Target, a DUF4262 domain-containing protein from Pseudokineococcus: MCELCPIDLSDIVEEHRQEVDADGFSIVHTTGGTSGYPLTYTVGLSRQDGQRDLLVSGAPVALSYLLVDRLARRVLAGEHFDAGDQLDDLGRVLMRFEPVSHPECAVILQAMYAEDGPPLPLLQVVWRDDHGRWPWEELDAGVDLVQT

Starting design, a 68-residue minibinder: GLDDLIYFLLQYMRDIDESGPSEATLDNYLSKLRDFAEEDDDITEDDLEDALDVLRRFFRTLRRNRRI

Predicted structure:
């Protein structure tokens, strides 16, 4: 039994489990605690062979939610996303999937599915800044702006 | 289409934070979504119901986050 699961977290996990059972996935949003770095990610997609759950950070919560919701539904409809894949058909913005370096940040996902094993991996969705540059191309100050 | 409905509402949702909207505010967003869908002949009733479900689940997620 995980001693990191307070009563409120256990109730929250159960609500997400019910949504995964009903809808095939659920979405978690969190502020990231004292760091103040908000995260939005799916839970339940990893039940499909070879598919990682999806994560967005660095965008407003409504946009983040809608993005992972739309992508998760495409996974349920038969699409498959891997690290290095690119998309250009959502919001007219080129997007790319990258591994999440610290998947333990997705606390609810790990509480639901990791058990005693290593943290389940996730794919984060990243997009190019206003100048068409990827975050890893020595991004200027404009990269932290929401792409629209 | 469905994505057009959802992105139309993002303009109204920009002030929503992690505390989420009241029930009255949610009802107002639902009403605006229906009005937009009625003015667009390319939007089906199934598209509208899917968009409403996404919006309801989004707000449920925000309300749940307050407990974390």
């Amino acid at each position: 039994m995980c001693e990191l699961c307070p009563i409120d977290l256990s109730d929250i996990v159960e609500e997400h489990r019910q949504e995964v059972d009903a809808d095939g996935f659920s979405i978690v949003h969190t502020t990231g605690g004292t760091s103040g770095y908000p995260l939005t990610y799916t839970v339940g997609l990893s039940r499909q062979d070879g598919q990682r759950d999806l994560l967005v950070s660095g965008a407003p919560v409504a946009l983040s939610y809608l993005l992972v919701d739309r992508l998760a539904r495409r996974v349920l409809a038969g699409e498959h996303f891997d690290a290095g894949d690119q998309l250009d058909d959502l919001g007219r913005v080129l997007m790319r999937f990258e591994p999440v370096s610290h998947p333990e940040c997705a606390v609810i996902l790990q509480a639901m599915y990791a058990e005693d094993g290593p943290p389940l991996p996730l794919l984060q969705v990243v997009w190019r800044d206003d100048h068409g540059r990827w975050p890893w191309e020595e991004l200027d100050a404009g990269v932290d702006l929401v792409q629209t | 289409g469905l994505d057009d409905l959802i992105y139309f509402l993002l303009q109204y949702m920009r002030d929503i934070d992690e505390s989420g909207p009241s029930e009255a505010t949610l009802d107002n967003y639902l009403s605006k979504l229906r009005d937009f869908a009625e003015e667009d002949d390319d939007i089906t009733e199934d598209d509208l119901e899917d968009a409403l479900d996404v919006l309801r689940r989004f707000f449920r997620t925000l309300r749940r986050n307050r407990r974390i």

The binder's first and third helices lie against a target helix that carries hydrophobic V61, A62, L63, Y65 and L66, followed by charged D69, R70 and R73. A binder loop reaches the target's H29 and T31, while the end of the third helix and the tail meet the target's I12, E15, H16 and E19.

All structures and binding outcomes here are computed predictions, and none is measured in an assay. Each trial makes one substitution in the parent, the best design so far.

## Trial 1: L10F

The binder's L10, in the first helix, packs against the target's A62, L63 and L66. Is L10F predicted to be an improvement or a regression?

Neither; it performs on par, and the parent stays. Phenylalanine touches the same residues, while the binder's I6 loses the target's L66. The patch seems to accept the ring without rewarding it.

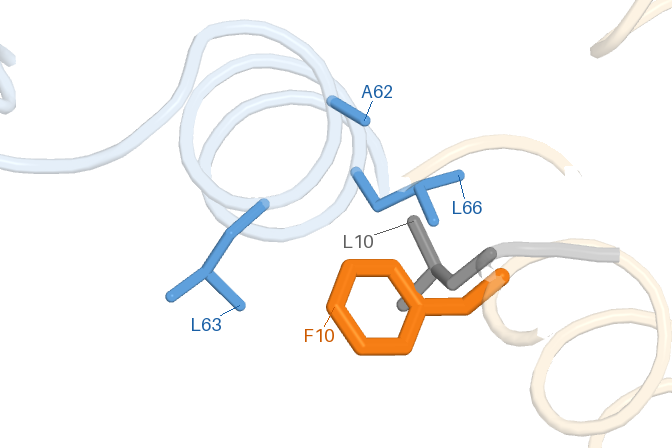
L10F, with the old side chain in gray, the new one in orange and the target's A62, L63 and L66 in blue. Each close-up shows one of several predicted models, with close polar atoms joined by dashes; the text follows the consensus of the predictions, so the two can differ.

## Trial 2: L62T

The binder's L62, in the third helix, rests on the target's V61. What is the predicted effect of L62T on binding?

Strongly negative. The variant cannot be placed on the target with confidence, so its contacts are unknown. Threonine is shorter, more polar and less suited to a helix, and may compromise either the hydrophobic contact or the binder's fold.

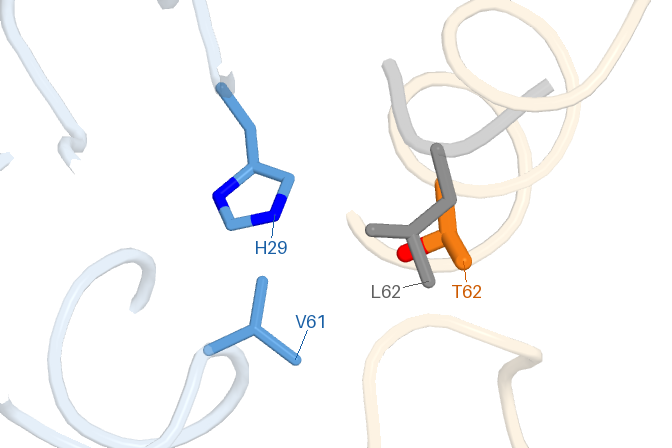
L62T with the target's H29 and V61.

## Trial 3: L10M

The parent still has L10 against the target's A62, L63 and L66. Is L10M likely to gain or lose affinity?

It is predicted to gain, and it becomes the parent. M10 packs against the target's L66 and L67. Nearby, the binder's D3, Y7 and L9 pick up the target's L90, R92 and L66, respectively, although the binder's R64 loses its hydrogen bond to H16. A flexible, unbranched side chain probably reaches farther along the patch and lets the first helix settle closer.

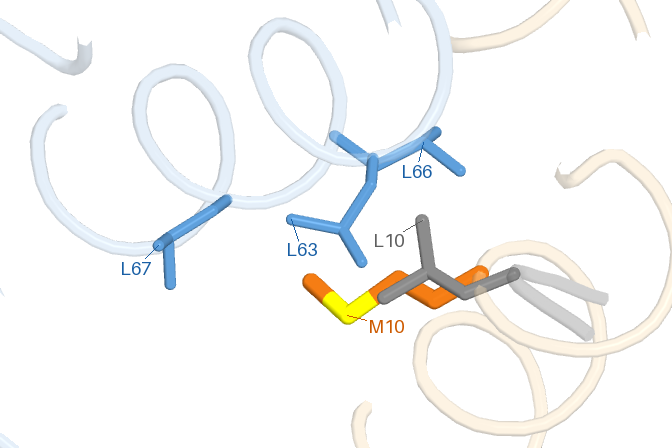
L10M with the target's L63, L66 and L67, the old binder laid onto the new pose.

## Trial 4: D3E

Early in the first helix, the binder's D3 forms a salt bridge with the target's R70 and touches L90. Is D3E expected to be affinity-enhancing, affinity-reducing or neutral?

Affinity-reducing. E3 loses the salt bridge and only grazes L90, and the binder's L9 leaves the target's L66. The charge is unchanged, so the extra methylene probably puts the carboxylate out of position.

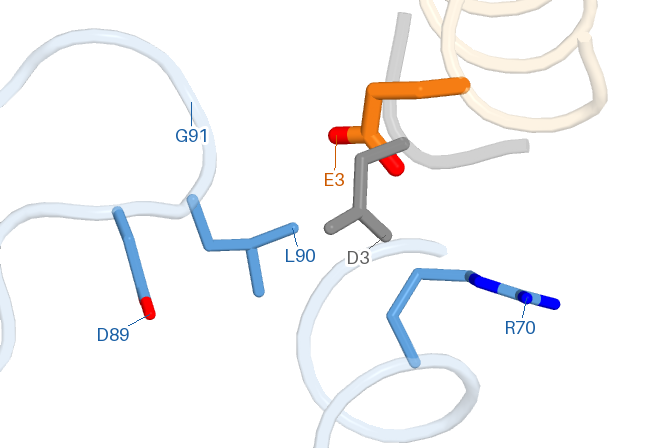
D3E with the target's R70, D89, L90 and G91.

## Trial 5: V54T

The binder's V54, in the third helix, packs against the target's D69. Would V54T count as an affinity-maturing change?

No, it erodes predicted affinity. T54 hydrogen-bonds to the target's D69, R70 and R73, and the binder's D53 pairs with R73, but the binder's D3 loses both R70 and L90. The new polar contacts may not repay the cost of taking a hydroxyl out of water and disturbing D3.

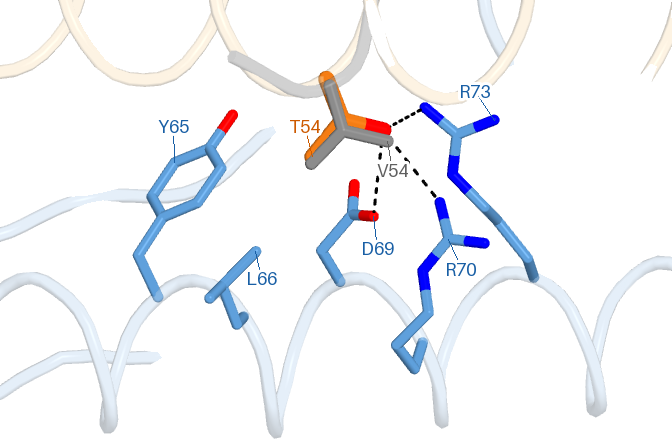
V54T with the target's Y65, L66, D69, R70 and R73.

## Trial 6: M13N

The binder's M13, just past the first helix, lies against the target's A62. Does M13N improve on the parent or regress?

It is a large predicted regression. N13 merely brushes the target's P60. The binder's M10 also loses L67, its V54 loses D69, and its E18 no longer hydrogen-bonds to H29. A short, polar amide is probably a poor cover for alanine's methyl group, and the loosening appears to spread.

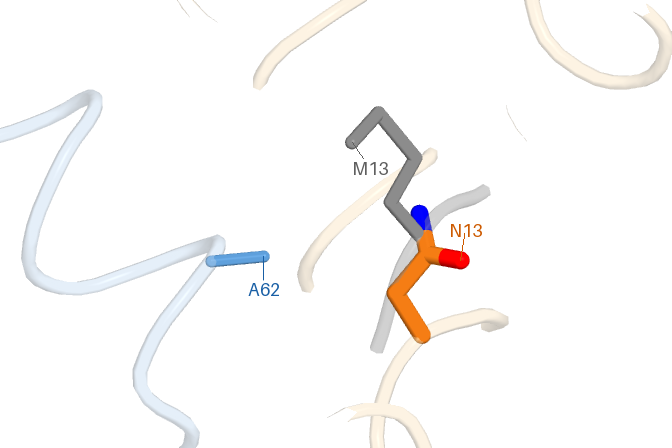
M13N with the target's A62.

## Trial 7: E18L

The binder's loop residue E18 hydrogen-bonds to the target's H29 and packs against H29 and T31. What does E18L do to predicted binding?

The effect is strongly negative. L18 contacts the target's V61 instead, and the binder's M10 comes away from L66 and L67. Leucine cannot accept a hydrogen bond, which suggests that the polar link to H29 helps hold the binder in place.

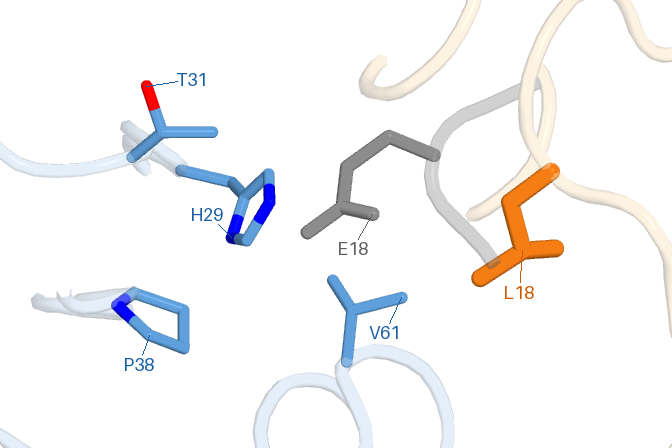
E18L with the target's H29, T31, P38 and V61.

## Trial 8: R60Y

The binder's R60, in the third helix, makes a salt bridge with the target's E19. Is R60Y likely to gain or lose affinity?

It is predicted to lose a great deal. Y60 only skims the target's E15 and E19, while the binder's R64 gains a hydrogen bond to the backbone of the target's I27. The salt bridge is gone, but that need not be the cause: a bulky, rigid ring may simply sit badly beside these acidic residues.

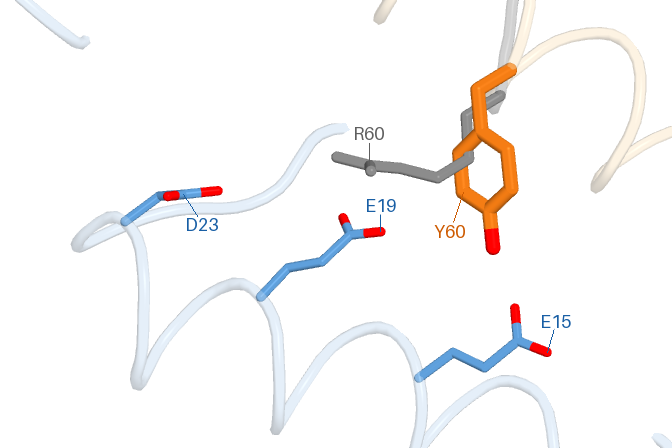
R60Y with the target's E15, E19 and D23.

## Trial 9: D3Q

The parent's D3 pairs with the target's R70 and touches L90. Would D3Q enhance affinity, reduce it or leave it alone?

It reduces predicted affinity. Q3 makes no lasting contact, and the binder's Y7, L9 and M10 lose the target's G91, L66 and L67, respectively. Together with D3E, this suggests that aspartate's short reach matters, since both longer side chains fall behind, charged or not.

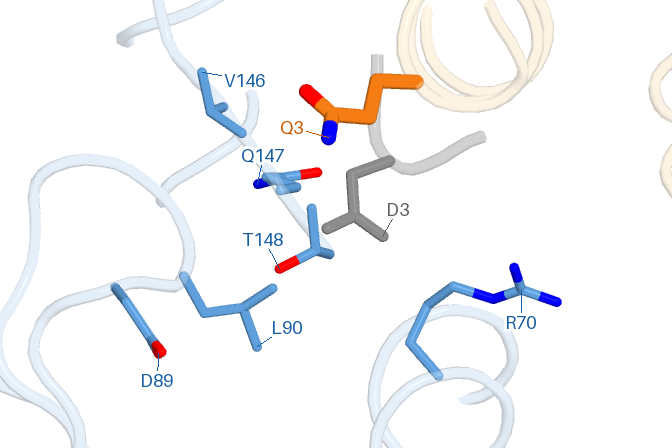
D3Q with nearby target residues, including R70, D89 and L90.

## Trial 10: M13Q

The parent's M13 covers the target's A62. Would M13Q mature affinity?

No, it is predicted to erode it, though less than M13N does. Q13 finds no steady partner, the binder shifts, and its D3 and Y7 let go of the target loop from L90 to R92. Glutamine is close to methionine in length, so hydrophobic character is probably what both amides lack.

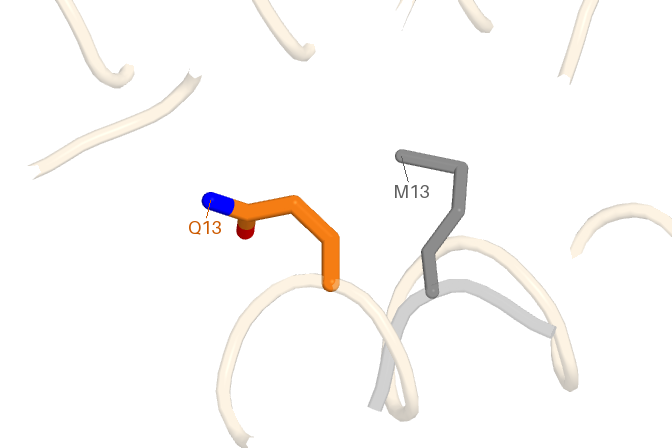
M13Q, with the old binder laid onto the new pose and no target residue close enough to draw.

## Trial 11: M10W

The binder's M10 packs against the target's L66 and L67. Is M10W an improvement or a regression in predicted binding?

A regression. W10 touches only the target's L63, and the binder's D3 and Y7 lose L90 and G91. Like leucine and phenylalanine, tryptophan misses L67, which fits the idea that this patch rewards flexibility over bulk.

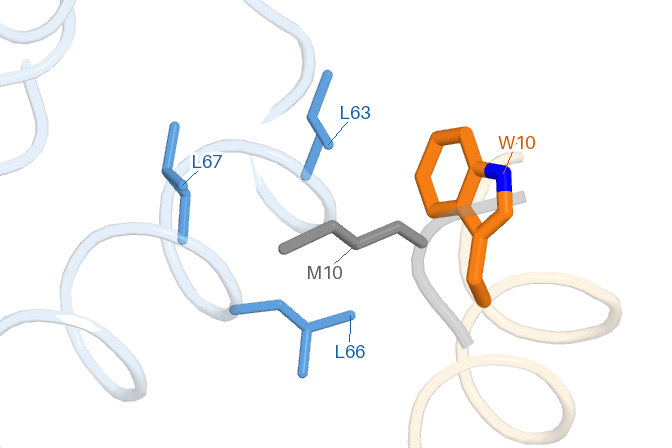
M10W with the target's L63, L66 and L67.

## Trial 12: R60I

The parent's R60 is paired with the target's E19. What is the predicted effect of R60I?

Neutral, so the parent stays. I60 scarcely reaches E19, and the binder's R57 also loses its salt bridge to the target's D69. The pairing with E19 therefore looks dispensable in this parent. Tyrosine's large penalty more likely comes from its size or shape, though the contacts do not show how.

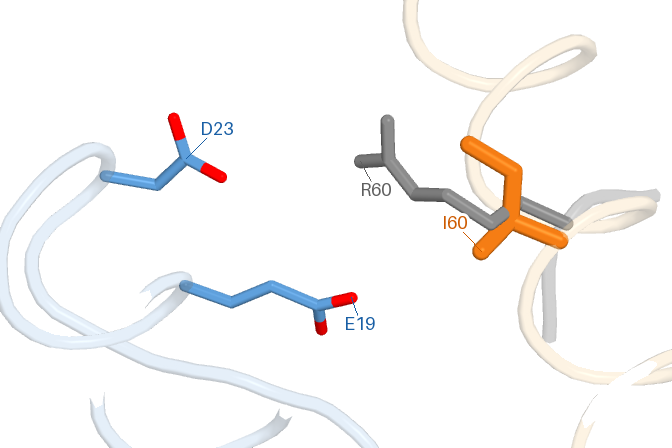
R60I with the target's E19 and D23.

## Trial 13: R64Q

At the end of the third helix, the binder's R64 forms salt bridges with the target's E15 and E19. Is R64Q likely to gain or lose affinity?

It is predicted to gain, and it becomes the parent, carrying M10 with it. Q64 hydrogen-bonds to E19. The binder's R60 now packs against E19 and also pairs with the target's D23. In the binder's tail, R66 settles on the target's I12, while R67 loses E15 and I68 loses I12. A smaller, neutral residue may ease crowding among the binder's arginines and let the others find better positions.

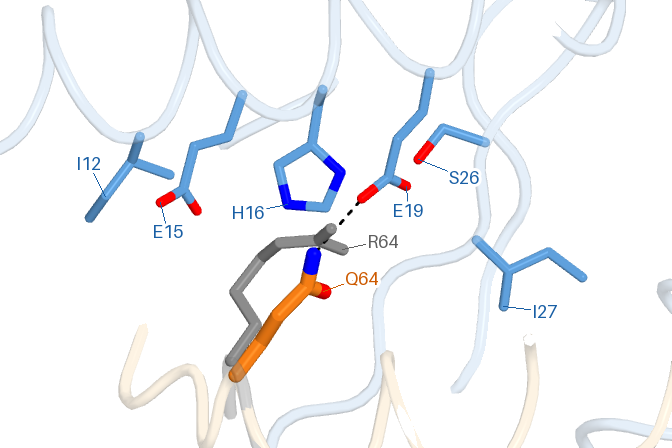
R64Q with nearby target residues, including I12, E15, H16 and E19.

## Trial 14: A51S

The binder's A51, in the third helix, has no steady contact with the target. Is A51S expected to enhance affinity, reduce it or be neutral?

It sharply reduces predicted affinity, and no reliable bound structure emerges. Interface contacts do not explain this. Serine favors helices less than alanine does and may unsettle the binder's own packing.

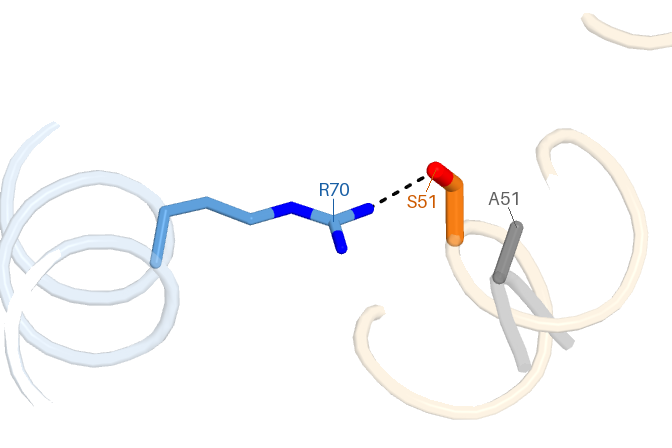
A51S with the target's R70.

## Trial 15: V54T

In the parent that now carries Q64, the binder's V54 still rests on the target's D69. Would V54T be affinity-maturing here?

No, it erodes predicted affinity severely. T54 keeps the packing and hydrogen-bonds to the target's D69 and R70, but the binder shifts. Its D3 trades the R70 salt bridge for hydrogen bonds to the backbone of the target's L90 and G91, and its R66 leaves I12. In both parents, threonine engages R70 and D3 loses it, suggesting that they compete.

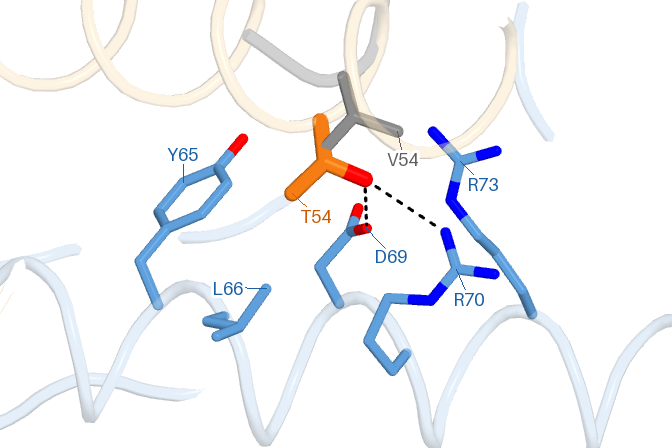
V54T in the newer parent, with the target's Y65, L66, D69, R70 and R73.

## Trial 16: T61M

The binder's T61, in the third helix, packs against the target's Y65. Is T61M predicted to be an improvement or a regression?

Neither, and the parent stays. M61 reaches the target's H29 as well as Y65, and the binder shifts. Its L2, D3 and I6 gain packing, while its R60 loses the target's E19 and its R66 loses I12. The gains and losses appear to cancel.

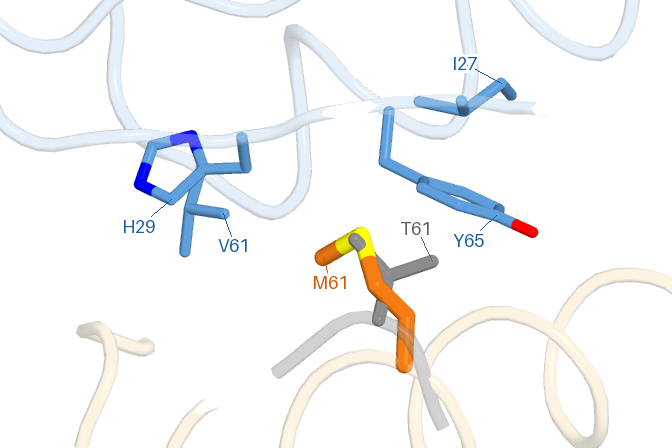
T61M with the target's I27, H29, V61 and Y65.

## The resulting design

The best design is L10M+R64Q, which is predicted to bind far better than the start and has a confidently modelled interface.

Its sequence: GLDDLIYFLMQYMRDIDESGPSEATLDNYLSKLRDFAEEDDDITEDDLEDALDVLRRFFRTLRQNRRI

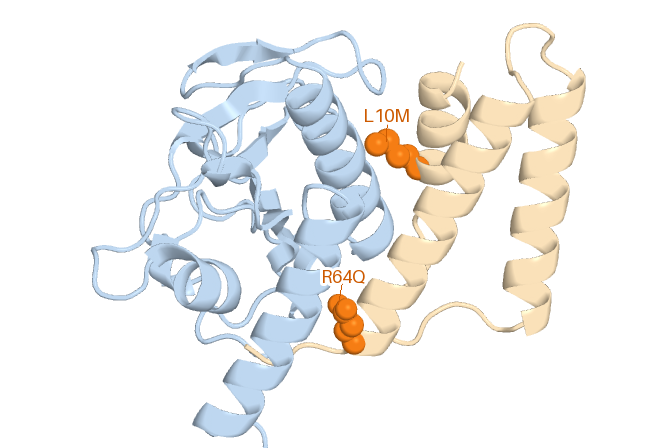
The whole final complex, with the target in pale blue, the binder in pale orange and the side chains that differ from the start as orange spheres.

## What this target wants

The predictions favor hydrophobic cover for the target's stretch from V61 to L67. On the binder, that means flexible methionine at 10, against the target's L63, L66 and L67, methionine at 13 over A62, and leucine at 62 against V61. The binder's F58 also packs on this stretch but is untested.

Around that patch, the predictions favor a short acidic residue at binder position 3 for the target's R70, glutamate at 18 for H29, and neutral glutamine at 64 for E19. The binder's R66 and I68 hydrogen-bond to the target's T30 through the backbone and pack against I108, though neither is varied. Position 61 accepts threonine or methionine, and position 60 tolerates isoleucine, at least while R64 is present.

The predictions disfavor polar replacements at binder positions 13, 51, 54 and 62, longer side chains at 3, leucine at 18, tryptophan at 10 and tyrosine at 60. Extra hydrogen bonds or salt bridges do not by themselves improve predicted binding, so judge each substitution by what happens to its neighbors too.